# A minibinder against a LytTR family regulator

The surface covered by this binder had two parts: a patch of neighboring helices, with hydrophobic side chains bordered by charged ones, and an adjoining loop containing a proline. It belonged to a two-component transcriptional regulator of the LytTR family, from Cytophagales. The binder was a three-helix miniprotein of 64 residues.

Target sequence: MTIKCCIVDDEPLARSGIEGYLVKIPYLTHIGSFSSALDLLHELEELKPDLLFLDIQMPHLTGLDFVKSLKNPPKVIFTTAYDQYALEGFELDVVDYLMKPISFDRFLKATEKAKMLFQGSQDSFFVKTDKRMEKVRYEDILFLESMQNYVILQLKETRLITHTTLKSVVDSLPSSFVQIHKQYVINKNHVNALEGNQVIIKDSKLPVSRTYRDQALNAILDNR

Starting binder: MLTREELEEILNKLNSISFARFIKFKQKSGNKSIMEAFEEFKTTEEYKAFEKEWERLYKEFKSQ

The two are predicted to dock like this:
Amino acid sequence: MTIKCCIVDDEPLARSGIEGYLVKIPYLTHIGSFSSALDLLHELEELKPDLLFLDIQMPHLTGLDFVKSLKNPPKVIFTTAYDQYALEGFELDVVDYLMKPISFDRFLKATEKAKMLFQGSQDSFFVKTDKRMEKVRYEDILFLESMQNYVILQLKETRLITHTTLKSVVDSLPSSFVQIHKQYVINKNHVNALEGNQVIIKDSKLPVSRTYRDQALNAILDNR
Amino acid sequence: MLTREELEEILNKLNSISFARFIKFKQKSGNKSIMEAFEEFKTTEEYKAFEKEWERLYKEFKSQ
Repeated sequence: MTIKCCIVDDEPLARSGIEGYLVKIPYLTHIGSFSSALDLLHELEELKPDLLFLDIQMPHLTGLDFVKSLKNPPKVIFTTAYDQYALEGFELDVVDYLMKPISFDRFLKATEKAKMLFQGSQDSFFVKTDKRMEKVRYEDILFLESMQNYVILQLKETRLITHTTLKSVVDSLPSSFVQIHKQYVINKNHVNALEGNQVIIKDSKLPVSRTYRDQALNAILDNR
Repeated sequence: MLTREELEEILNKLNSISFARFIKFKQKSGNKSIMEAFEEFKTTEEYKAFEKEWERLYKEFKSQ
């Protein structure tokens, strides 16, 4: 699952800076850049963005006024040269505020908030099987297994098979999902034990490969 | 004395350099999440040096 993003900013350097960041973040997809809110408005129904990076200070129509004019706005991360505290007096439900010039540290924190918000508002996602789209709760997934061009989602009482890559699925999953092997990604919330080079999840013993051992153990034990 | 525009250009260049270094770092981090990789990157001497210079220049930029 990727978050479709548009950028609205009348300053070219601000736009290109954000575009450069977006290209490198796998859970974000850049679908449009605009120099004015009006230009976005013309495309809004076709593009249907999930998230806006929206400059507060624009000629003619500010980002604040633009958002207030929409009945069902996308989620918004404002960009601004203003002091963040001055903006807290407005009655807007925004994801975050980014002070220009935008460092990657603050950009990543803001977009991680957006990621958590989209995943947190959905305890589940749809998985395409060969017959239908299945709604799956993240908490119900024990582990994933790669098999050629397919990923097997092992649930408590069943399993689902979807045509995708393990990397693609992992990039869109919560941080509770940890890769332990080229072929296995586990939900660390379901780990019962660590035994030698294996992770125990219910009745399954899954191998931890040398390549992933350090990162996997750090992620699994960091819960504690 | 640097102008607000000159400070902004320098801050943007510092951001670009630090970001490129992070992307290189992330490529070596296996399948860690981007946030996990970035938290590790922040412990590097390169990031700490960048952060110190960024904060110094950003304070000057904000004062104008």

All structures and effects on binding described here were computed rather than measured, and may be mistaken.

At the start, the binder's F19 lay against target residues G20, Y21, K24 and F104. Its second helix covered the target's L108, while its first and third helices met at the target's loop proline, P101. Each trial made two mutations in the binder and was compared with the best design so far.

## The helical patch around the target's F104

Trial 1 combined F38→N and Y58→W, which together were expected to help greatly. In the binder's second helix, F38 had rested against the target's F104, D105 and L108. Asparagine gave up F104, kept L108 and formed a hydrogen bond to D105. In the third helix, tryptophan extended the tyrosine's contact with target P101 to M99 and K100. A polar partner for the aspartate and a broader ring on the loop could each explain the gain. Both mutations were carried forward.

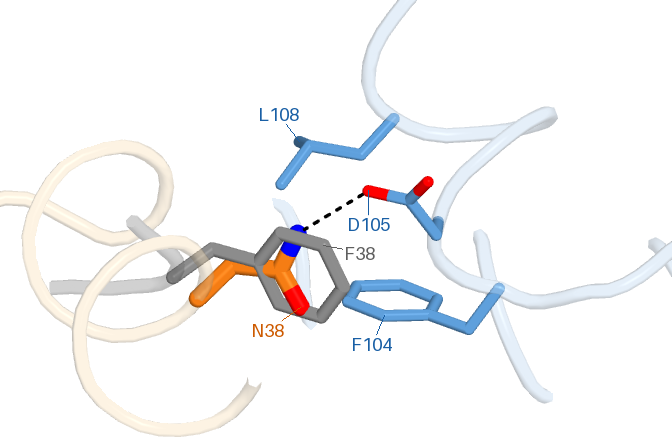
F38→N beside target F104, D105 and L108, with the old side chain gray, the new one orange and the target's residues blue. Only one of the repeated predictions is pictured each time, with dashes for its possible hydrogen bonds; only those that persist from model to model count as bonds in the text.

Trial 2 tried F19→I and E39→K, a pair expected to hurt badly. The binder could no longer be placed reliably, leaving no new contacts to inspect. Binder E39 had been near the target's like-charged D105, so lysine looked reasonable on charge alone. Removing the F19 ring from its seat by target Y21 and F104 seemed the likelier cause, though it was not tested separately.

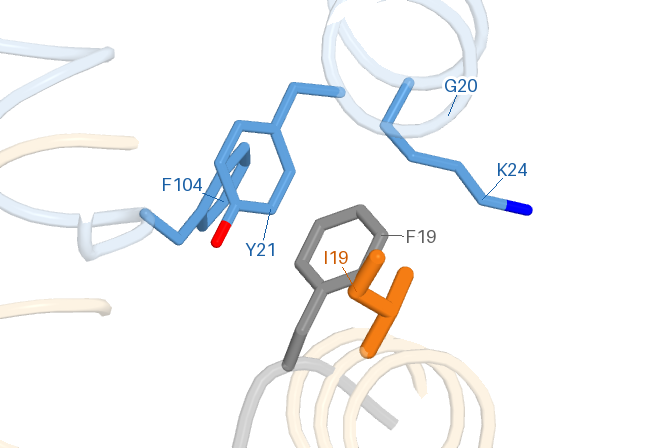
F19→I with target G20, Y21, K24 and F104.

## The proline loop and its surroundings

In trial 3, L11→F and K62→Q were expected to do substantial harm. Phenylalanine still met the target's P101, but glutamine traded a salt bridge with target D83 for a faint touch on M99. The binder's N12 and N15 also lost their packing against target P101 and S103, respectively, perhaps because the larger ring disturbed the first helix's fit.

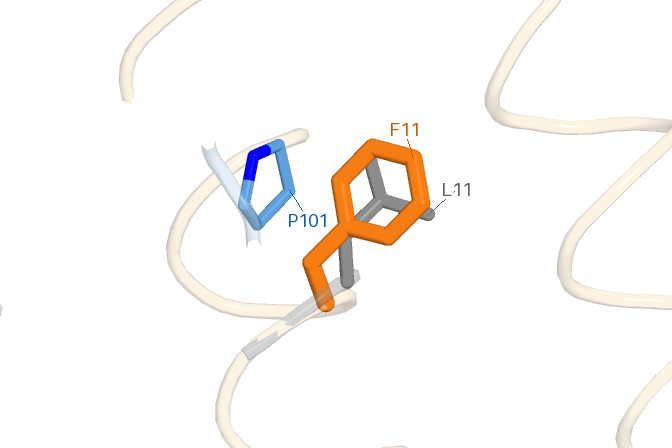
L11→F next to target P101.

Trial 4 introduced N12→T and F50→Y, and this combination was expected to help. Threonine only grazed the target's P101, where asparagine had packed, and tyrosine brushed target S103 from a third-helix position that had lacked a steady contact. Such light contacts did not explain the improvement. With both mutations kept, this became the best design so far.

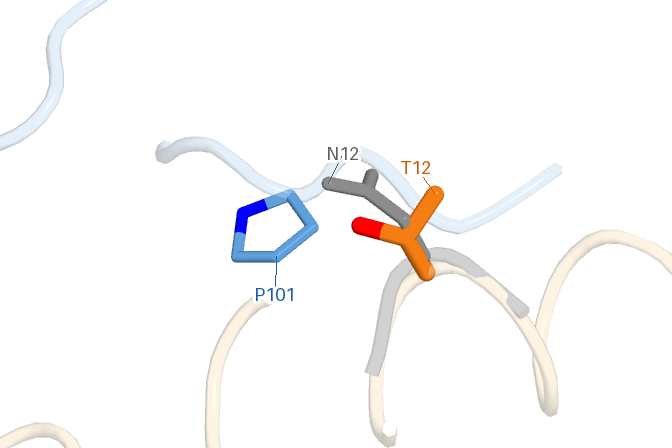
N12→T next to target P101.

## The target's acidic residues

N38→Y and K62→M, in trial 5, were expected to hurt. Tyrosine restored contact with the target's F104 but lost the hydrogen bond to D105. Methionine lay against target D83 and M99, with no charge to sustain the salt bridge. Either lost polar interaction might have mattered.

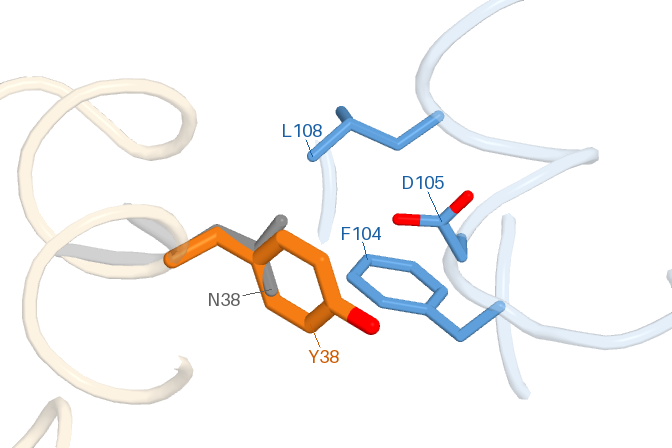
N38→Y with target F104, D105 and L108, the old binder overlaid on the new pose.

Trial 6 paired L11→I with K62→M and was expected to make little difference, so neither was kept. Isoleucine packed against target P101 as leucine had, and methionine again replaced the D83 salt bridge with packing. Unless isoleucine was compensating, that bridge was dispensable, which pointed toward N38→Y as the problem in trial 5.

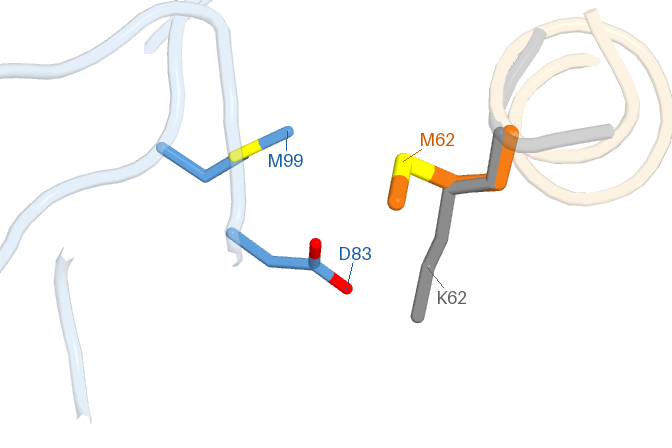
K62→M with target D83 and M99, the old binder overlaid on the new pose.

Trial 7 made M35→H and N38→M in the second helix, changes expected to hurt severely. Binder M35 had lain against the target's L108 and E112; histidine kept both and added hydrogen bonds to Y27 and E112. Methionine at 38, like phenylalanine and tyrosine before it, reached target F104 without hydrogen bonding to D105. The binder's I34 also slipped off target P26.

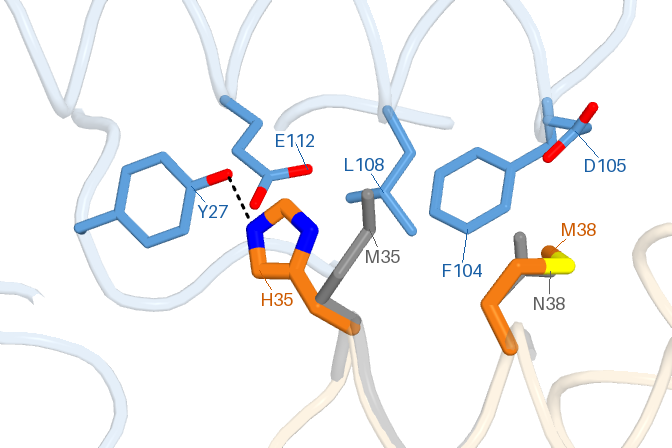
M35→H and N38→M with target Y27, F104, D105, L108 and E112, the old binder overlaid on the new pose.

M35→H returned alongside E51→D in trial 8, and the pair was expected to hurt, though less severely. Histidine made the same hydrogen bonds, while binder position 51 had no lasting target contact with either side chain. Perhaps the new bonds did not repay the cost of replacing a flexible, hydrophobic methionine with a polar ring. Aspartate could also have weakened the third helix.

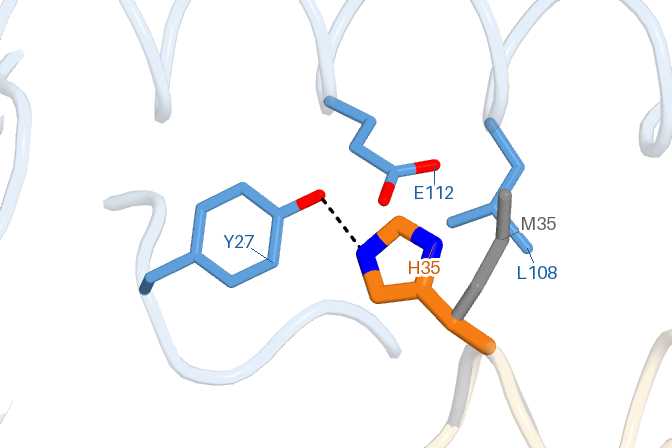
M35→H with target Y27, L108 and E112, the old binder overlaid on the new pose.

## Along the binder's first and second helices

For trial 9, E8→R and I23→V were expected to leave binding about the same, and were not carried forward. Binder position 8 exchanged packing on the target's P101 for a salt bridge with its E11, possibly an even trade. Valine preserved isoleucine's contact with target K24.

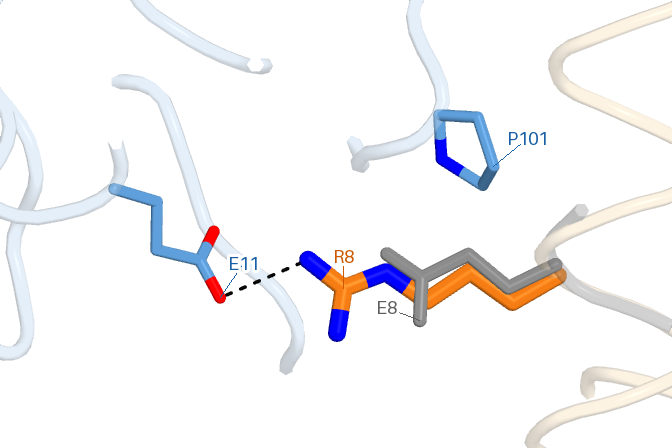
E8→R with target E11 and P101.

Trial 10 brought F19→W and K42→L, which were expected to hurt a great deal. No dependable bound arrangement emerged. Tryptophan may have been too large for the phenylalanine's site, and leucine could not reproduce binder K42's salt bridge to target D105.

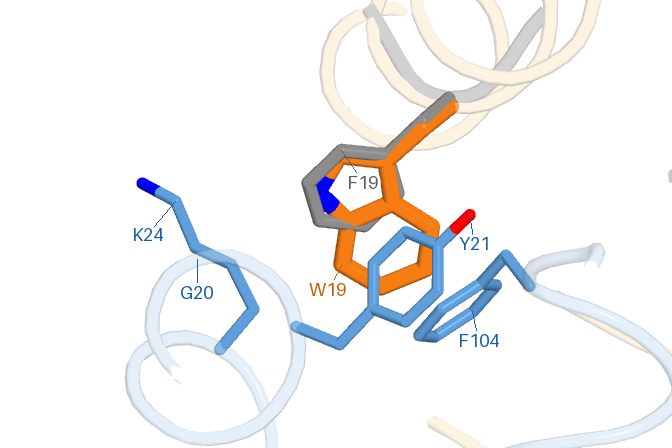
F19→W with target G20, Y21, K24 and F104, the variant overlaid on the earlier design's pose.

With K42→Q and F61→Y, trial 11 was expected to hurt considerably. Glutamine removed a possible repulsion from the target's K109, but lost the salt bridge and scarcely reached D105. In the third helix, F61 had packed against target P101, whereas tyrosine only skimmed A81, K100 and P101. Loosening at either site could account for the result.

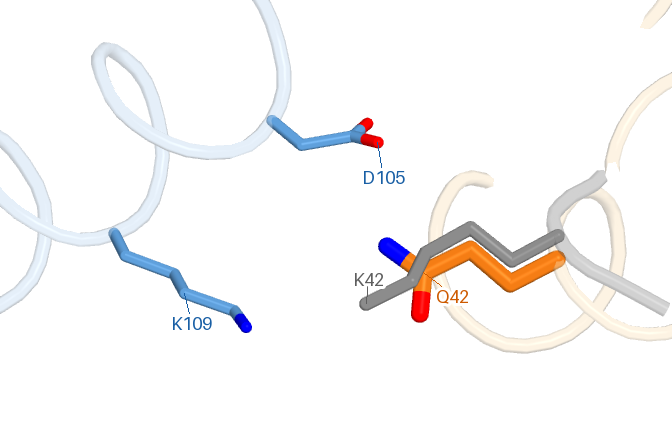
K42→Q with target D105 and K109.

Trial 12 changed the first helix through E8→S and S29→T, and the expected harm was large. The short serine retained little of glutamate's contact with target P101, while binder position 29 had no steady partner before or after. These small contact changes did not readily explain so large an effect.

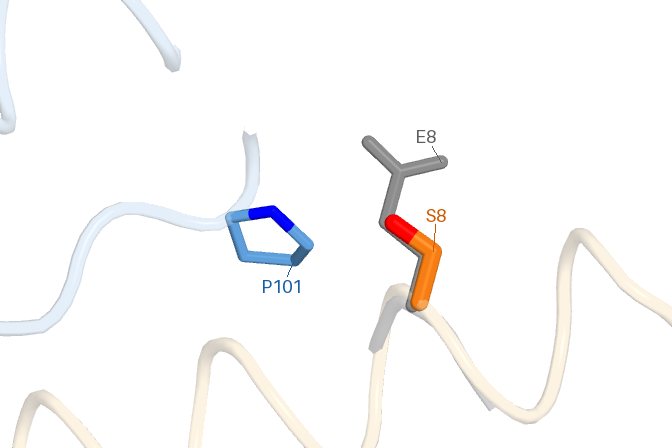
E8→S next to target P101.

## Backbone contacts and the stretch around the target's K24

Trial 13 tested R4→E and I34→A, together expected to hurt heavily. Binder R4 had donated a hydrogen bond to the backbone of target A81, and glutamate made no steady contact. Alanine kept target L108 but fell short of I25 and P26, probably leaving hydrophobic surface poorly covered. The binder's F61 also lost its packing on target P101.

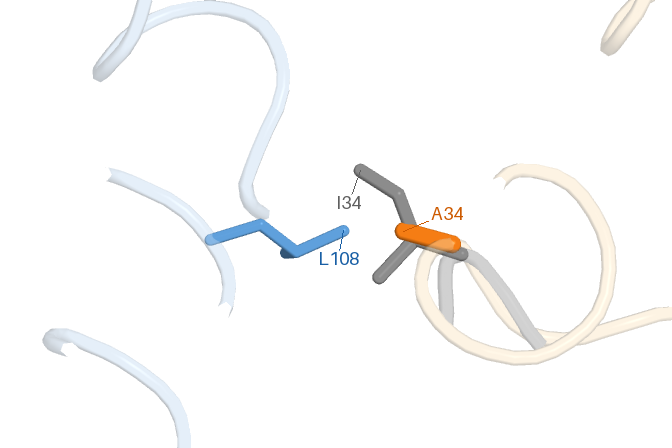
I34→A with target L108, the old binder overlaid on the new pose.

In trial 14, I23→Q and F61→W were expected to hurt. Glutamine stayed against the target's K24 and added a hydrogen bond to it. Tryptophan, however, left target P101 and merely brushed A81, and binder I34 lost target P26. The lost packing may have outweighed the new bond.

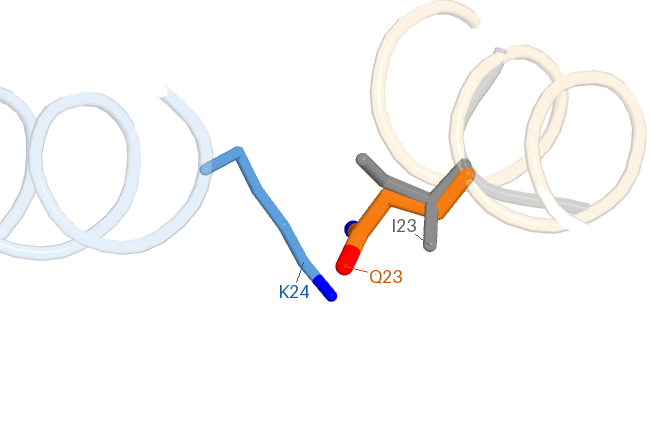
I23→Q with target K24, the old binder overlaid on the new pose.

Trial 15 combined N15→F with N38→D and was expected to hurt sharply. The model gave no trustworthy placement for this variant. Phenylalanine could not replace binder N15's hydrogen bond to the backbone of target I102, and aspartate would have set a negative charge beside target D105. Either was a plausible cause.

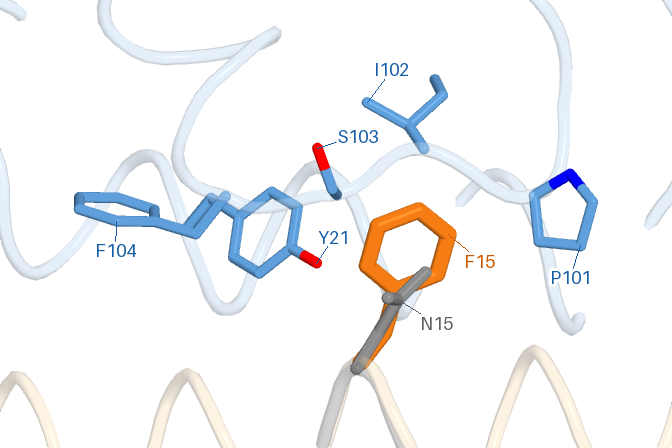
N15→F with target Y21, P101, I102, S103 and F104, the variant overlaid on the earlier design's pose.

## The whole interface

The best design overall came from trial 4. It carried N12→T, F38→N, F50→Y and Y58→W, which together were expected to help greatly relative to the start.

Final binder: MLTREELEEILTKLNSISFARFIKFKQKSGNKSIMEANEEFKTTEEYKAYEKEWERLWKEFKSQ

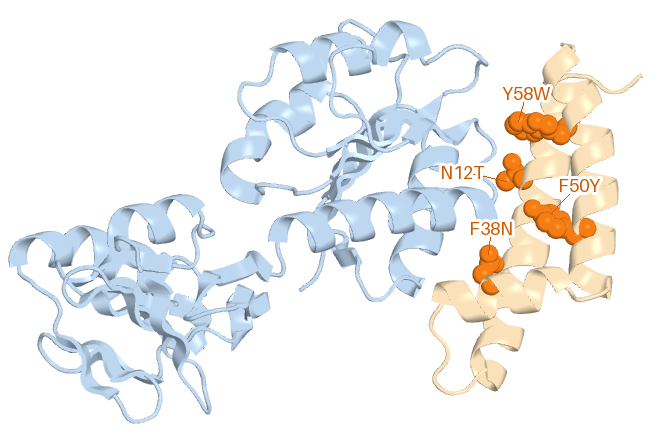
The final complex, with the target pale blue, the binder pale orange and the side chains that differ from the start as orange spheres.

On the target's helical patch, the predictions favored hydrophobic binder residues: phenylalanine at 19, isoleucine at 34 and methionine at 35. Beside target D105, they favored a small, neutral hydrogen bond donor at 38 and a positive charge at 42. Around target P101, the preferred arrangement was an aliphatic side chain at 11, tryptophan at 58 and phenylalanine at 61, with binder R4 and N15 bonding to the target's backbone.

Because mutations came in pairs, these preferences remained inferences. The predictions argued against resizing the rings at 19 and 61, shortening 34, putting a bulky or acidic residue at 38, or removing the charge at 42. Variants that added hydrogen bonds at 23 or 35 also fared worse, so the predictions favored keeping those positions hydrophobic.